The starting design is a helical minibinder of 65 residues, set against a yeast mitochondrial protein, Cx9C motif-containing protein 4 (the sequence may cover only one domain).

The target is: MSDEINETCKPQACAIQNCLMKNGYNESKCSYYIDELYKCCKKFYESNGSSASSVCCPKFNLLQLKLKQRELGQIDANLIDTKHG

The binder starts as: ESELERIAKELKEMLENGKLDKVDPKYRENVKNVLKMVEEDEEGDPIYSKSLYQLAKYVKKKLKQ

Predicted starting complex, target first:
């Protein structure tokens, strides 16, 4: 992947994969690392807007669902989108 | 045309056909777990697609040995 491929949060994504491999792909044993990725992706979208993308992050709407489900805070879409608009 | 759907189908067939019995039994359980993660991920979280891709690559490599 070249170009404008955004790999923001790659260290967190790699930590998840390492944890999953060591733990038989048992997601519940890797919750800490999964939460760290979603927190990183939250900051990414807060800084770059809801239309941004990183190969390591869920799309904005999915990230918002994950943040709500895991109680990691919410992104105010109106706030971040008016930043440039 | 989803490459991930093709890979998932391939791993399901290996699981059902007993091909995974030629590798370490833990890989059979790993494949089951990854397929469940991907099946439950309707909107495409990169965590799960990455796991599927990496495990499929590893299992195919082991089957060729």
């Amino acid at each position: 992947m070249s170009d404008e491929i955004n790999e923001t949060c790659k260290p967190q994504a790699c930590a998840i994969q390492n944890c999953l491999m060591k733990n038989g792909y048992n997601e519940s044993k890797c919750s800490y690392y999964i939460d760290e990725l979603y927190k990183c992706c939250k900051k990414f979208y807060e800084s770059n807007g809801s239309s941004a993308s990183s190969v390591c992050c869920p799309k904005f709407n999915l990230l918002q669902l994950k943040l709500k489900q895991r109680e990691l805070g919410q992104i105010d879409a109106n706030l971040i989108d008016t930043k440039h608009g | 045309e989803s490459e991930l759907e093709r890979i998932a189908k391939e791993l399901k067939e290996m699981l059902e056909n007993g091909k995974l019995d030629k590798v370490d039994p833990k890989y059979r359980e790993n494949v089951k777990n990854v397929l469940k993660m991907v099946e439950e991920d309707e909107e495409g979280d990169p965590i799960y697609s990455k796991s599927l891709y990496q495990l499929a690559k590893y299992v195919k490599k082991k089957l060729k040995q």

Every structure and binding outcome here comes from computation, with nothing measured at the bench.

The binder meets the target with its second and third helices and the loop between them. At the head of helix 3, its I47 sits among the target's I16, I34, L37 and Y38, while P46 lies against the target's C56, C57 and P58. Binder residues N30, N33, V34, S51 and L55 gather around the target's Y25. Hydrogen bonds run from binder to target between N33 and the G24 backbone, D45 and Y38, Y48 and E27, and from both S51 and the I47 backbone to Q17. This design is the first incumbent, the best so far, on which each mutant is built and against which it is judged.

The first mutant combines N33G, K50M and S51D. N33 bonds to the target's G24 and rests on Y25, K50 leans on Q17, and S51 touches both Q17 and Y25. The variant is predicted to perform far worse than the incumbent. No reliable pose emerges, so there are no new contacts to read. Glycine gives up a hydrogen-bonding side chain and aspartate puts a charge into the interface; either could hurt, but the three replacements cannot be separated.

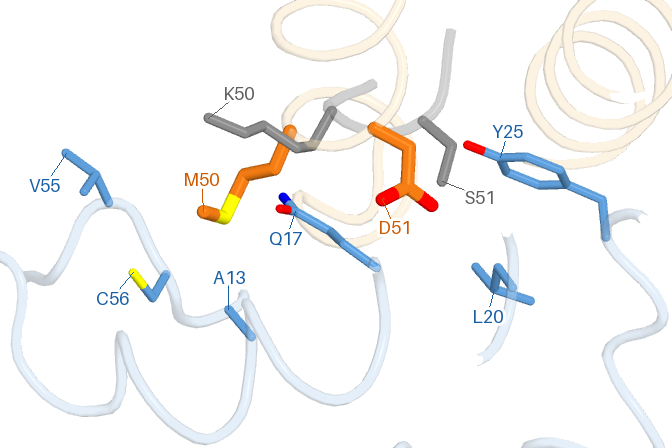
S51D and K50M beside the target's Q17, L20 and Y25, with old side chains in gray, new ones in orange and target residues in blue. Only one of the repeated predictions is pictured each time, with dashes for its possible hydrogen bonds; only those that persist from model to model count as bonds in the text.

Next come N33Q, E43D and I47L, at the binder's bond to G24, its loop contact with L62 and its seat in the hydrophobic pocket. Following these replacements, modelled binding is essentially unaltered, and the incumbent stays. Q33 keeps Y25 but loses the hydrogen bond, and D43 still meets L62. L47 retains I16 and the backbone bond to Q17 without the rest of the pocket. Elsewhere the binder's M37 settles onto Y25, and N30 leaves G24. These conservative changes seem tolerable together, though gains could be masking losses.

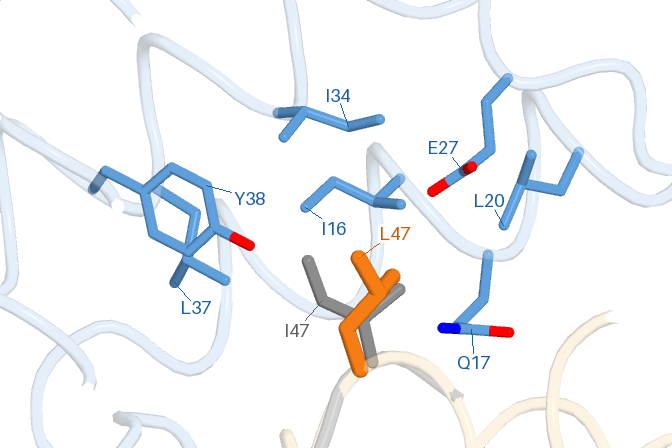
I47L among the target's I16, Q17, I34, L37 and Y38.

N30Y, V34S and M37A all fall in helix 2, where N30 touches the target's G24 and Y25, V34 lies on Y25, and M37 grazes L20, Y25 and E27. Their predicted effect on binding is a reduction. Y30 keeps both neighbours, but S34 hardly reaches Y25 and A37 makes no lasting contact. Thinning the nonpolar cover around the tyrosine is a plausible cause.

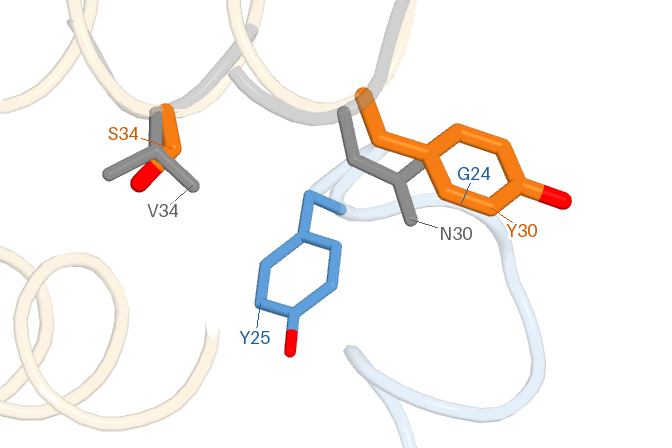
N30Y and V34S next to the target's G24 and Y25.

P46F replaces the proline that rests on the target's C56–P58 loop. Computed binding under P46F is severely impaired, and the binder can no longer be placed with confidence. Proline is compact and suits the first turn of a helix, so I would guess that phenylalanine both crowds the target's loop and loosens the start of helix 3.

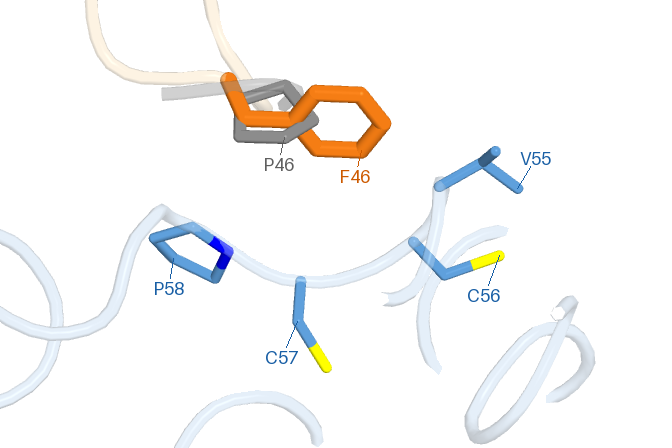
P46F against the target's V55, C56, C57 and P58.

E3R reverses a charge in helix 1, at a residue with no steady hold on the target. Here predicted affinity improves over the incumbent, and E3R is carried forward. The arginine makes no steady contact either, so the interface does not explain the gain. An effect on the binder's own fold or overall charge is possible.

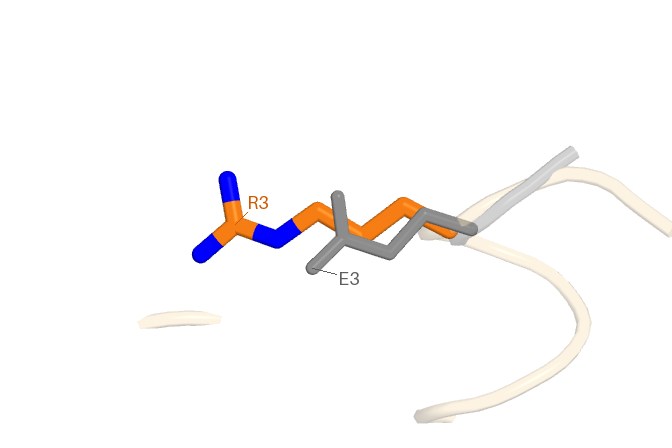
E3R, with no target residue near enough to be drawn.

I47V removes a single carbon from the side chain that meets the target's I16, I34, L37 and Y38. Given I47V, we would expect diminished binding. Valine keeps only I16 and the backbone bond to Q17. Leucine lost the same contacts in a mutant that held level, so the contact pattern is not the whole story. Leucine does preserve isoleucine's volume, which suggests that valine underfills the pocket.

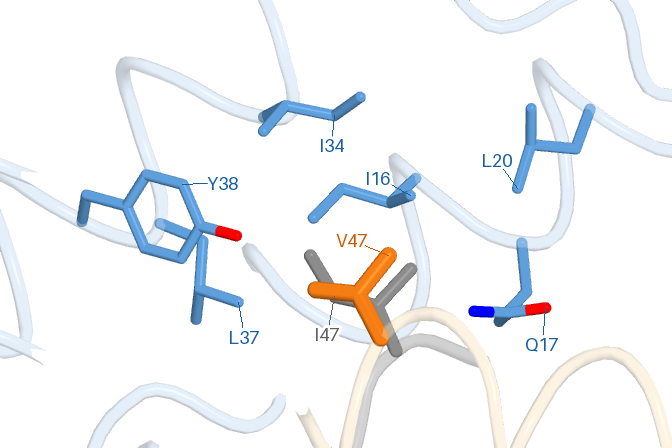
I47V with the target's I16, I34, L37 and Y38 around it.

I47F and Y48L change the same pocket residue along with its neighbour, which packs against and hydrogen-bonds to the target's E27. The pair performs worse than the incumbent in the prediction. F47 reaches I16, L20 and I34 and keeps the backbone bond, but misses L37 and Y38, while L48 loses its hold on the target. Added contacts from the binder's N33 to Y25, M37 to E27 and P46 to V55 do not compensate. The ring may fit the pocket poorly, or the loss of the tyrosine hydroxyl may be the real cost.

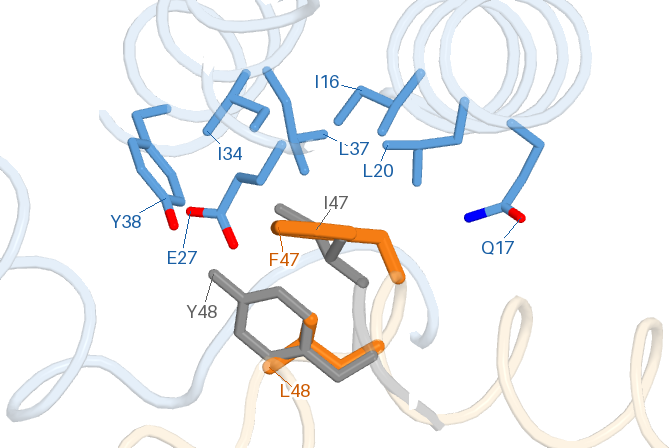
I47F and Y48L near the target's I16, L20, E27 and I34.

S51A, Q54N and K57R run along helix 3. S51 bonds to the target's Q17 and touches Y25, Q54 lies against Q17, and K57 has no steady partner. With this set, computed binding is enhanced, and all three join E3R in the incumbent. A51 still packs against Y25 and bonds to Q17 through its backbone. N54 only brushes Q17, R57 stays clear of the target, and the binder's M37 gains L20. Alanine favors a helix and suits a close approach to an aromatic ring, which makes it an attractive explanation, though the credit belongs to the group.

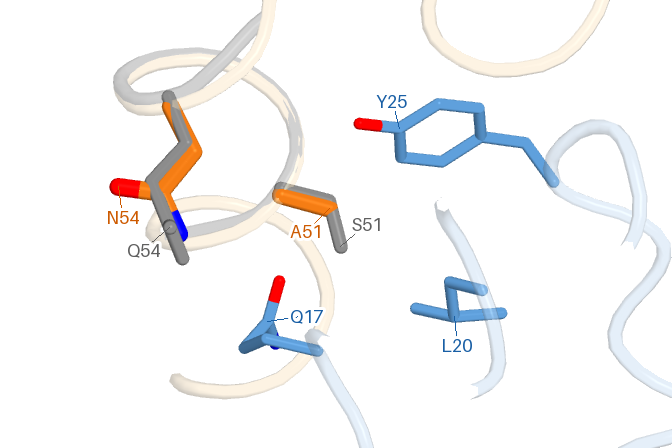
S51A and Q54N alongside the target's Q17, L20 and Y25.

N33D and P46Y alter the residue bonded to the target's G24 backbone and the proline now lying on C57 and P58. The modelled effect, judged against the incumbent, is a large reduction, with no trustworthy pose. Tyrosine echoes phenylalanine at position 46 and may be enough to account for it. Aspartate could add to the damage, since it lacks the amide with which asparagine can donate a hydrogen bond.

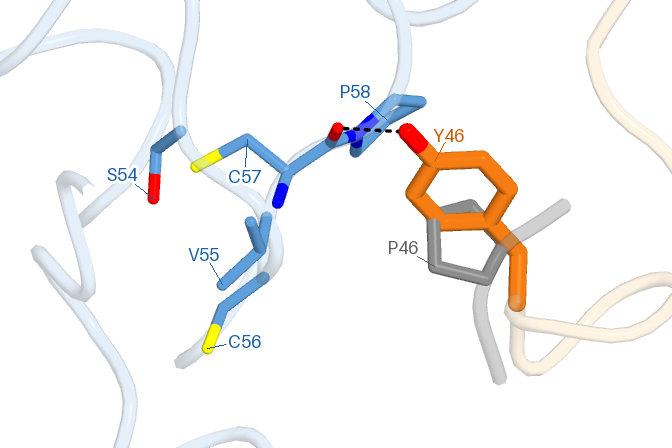
P46Y beside the target's loop from S54 to P58.

A51P acts on the alanine that touches the target's Y25 and bonds to Q17 through its backbone. Predicted binding under A51P is badly impaired. The proline packs against Q17, L20 and Y25, and the binder's M37 picks up E27, but the backbone bonds to Q17 from positions 47 and 51 are both gone. Proline has no backbone NH, and this far into a helix it probably distorts the segment that presents I47.

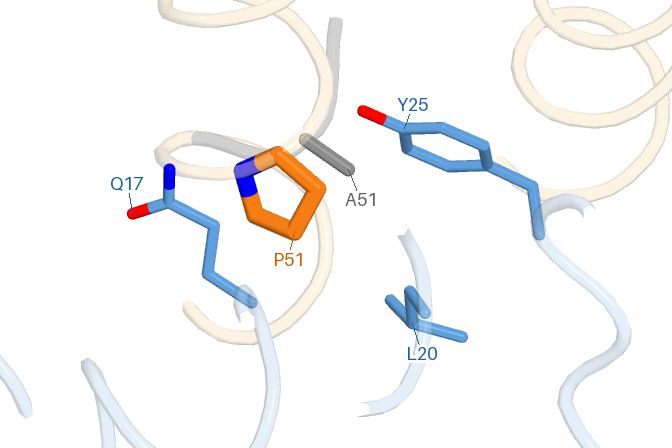
A51P facing the target's Q17, L20 and Y25.

L55R puts a long, charged side chain where leucine packs against the target's Y25. Expected affinity is diminished relative to the incumbent. Arginine keeps the contact and even adds a hydrogen bond to Y25. That bond presumably does not repay the cost of partly burying a charge and ordering a flexible chain where leucine already fits.

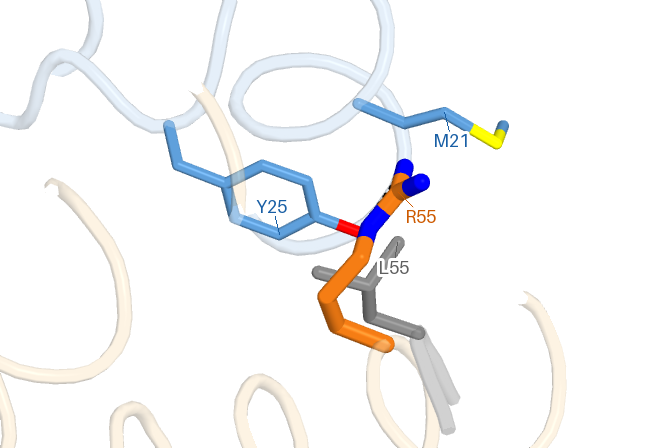
L55R near the target's M21 and Y25.

V34S now appears alone, at another of the binder's contacts with Y25. Given this replacement, the model expects diminished binding. Serine still touches the ring, but it probably makes a poorer partner than valine's nonpolar branches. This also suggests that V34S contributed to the loss in the earlier helix 2 mutant.

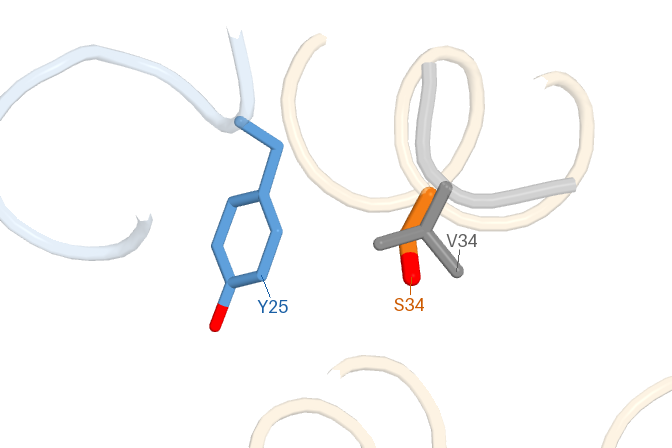
V34S beside the target's Y25.

N30R, E43F and A51E change residues that touch the target's Y25, its L62, and both Q17 and Y25, respectively. This variant is predicted to perform far worse than the incumbent, and it yields no dependable pose. As with S51D, an acid at position 51 accompanies the loss of the pose. I suspect the site has little room for charge, though neither acid is tested alone.

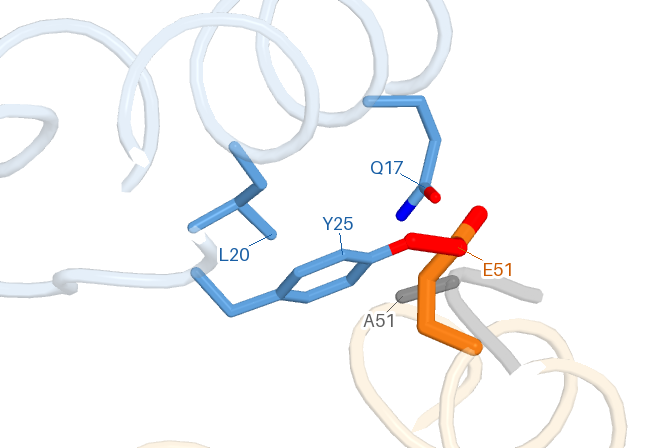
A51E close to the target's Q17, L20 and Y25.

D41A removes a loop charge that has no steady target contact, and K50N shortens a residue that leans on Q17. Following the pair, predicted binding is enhanced, and both enter the incumbent. A41 stays off the target and N50 scarcely touches Q17, but the binder's E42 now packs against L62 and forms a salt bridge with K66. Meanwhile its E43 gives up packing on L62, D45 on P58, and M37 on Y25. The acidic loop appears to resettle, and the new ion pair may be the benefit, although either replacement could be responsible.

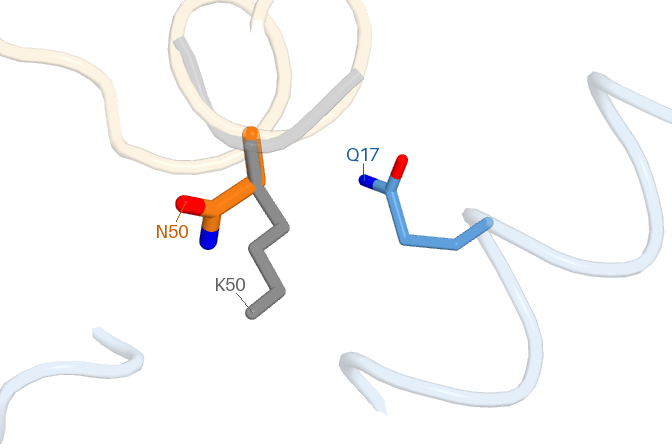
K50N next to the target's Q17.

S2A and K9A lie at the binder's N-terminus and in helix 1, neither in steady contact with the target. Their computed effect on binding is a reduction. The alanines make no lasting contacts either, so the interface offers no explanation. Losing a helix-capping serine or a charge interaction within the binder is conceivable.

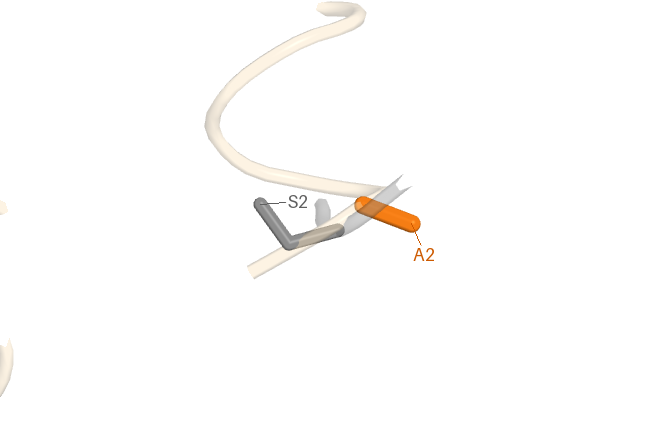
S2A, with no target residue within drawing range.

E43A and L55F replace a loop glutamate that now just grazes the target's L62 and the leucine on Y25. Modelled binding under this pair is strongly impaired. A43 still grazes L62, F55 still packs against Y25, and the binder's N30 regains G24, so the contacts hardly account for the drop. Phenylalanine, like arginine, may fit less well than leucine, but the lost loop charge could matter too.

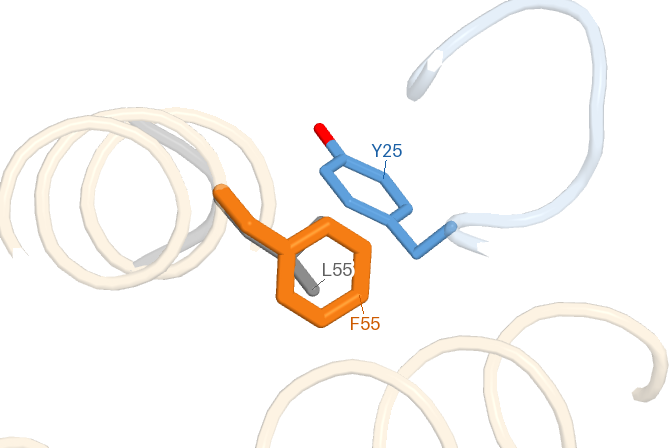
L55F against the target's Y25.

The best design overall carries E3R, D41A, K50N, S51A, Q54N and K57R. Its predicted binding is far better than the starting design's, and its interface is modelled with confidence.

Its sequence is: ESRLERIAKELKEMLENGKLDKVDPKYRENVKNVLKMVEEAEEGDPIYSNALYNLARYVKKKLKQ

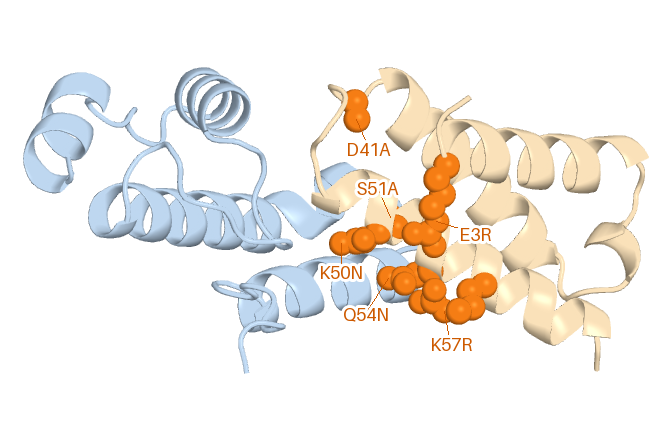
The whole final complex, with the target in pale blue, the binder in pale orange and the side chains that differ from the start as orange spheres.

For this target, the predictions favor a binder that fills the pocket of I16, I34, L37 and Y38 with a medium-sized aliphatic residue. Isoleucine at binder position 47 does this most fully, and leucine appears tolerable. Just before it, they favor proline at 46 against the target's C56–P58 loop. Around the target's Y25 they favor modest nonpolar side chains, with valine at 34, leucine at 55 and a small residue at 51, where the best design has alanine.

The favored design surrounds this core with polar links from binder to target: N33 to the G24 backbone, D45 to Y38, Y48 to E27, E42 to K66, and the backbone at 47 and 51 to Q17. None of these polar side chains is tested alone. The predictions argue against aromatics at 46, valine at 47, serine at 34, proline at 51 and arginine at 55, and less certainly against acids at 51 and phenylalanine at 47 or 55. They also shift with replacements in helix 1, so positions away from the interface deserve attention too.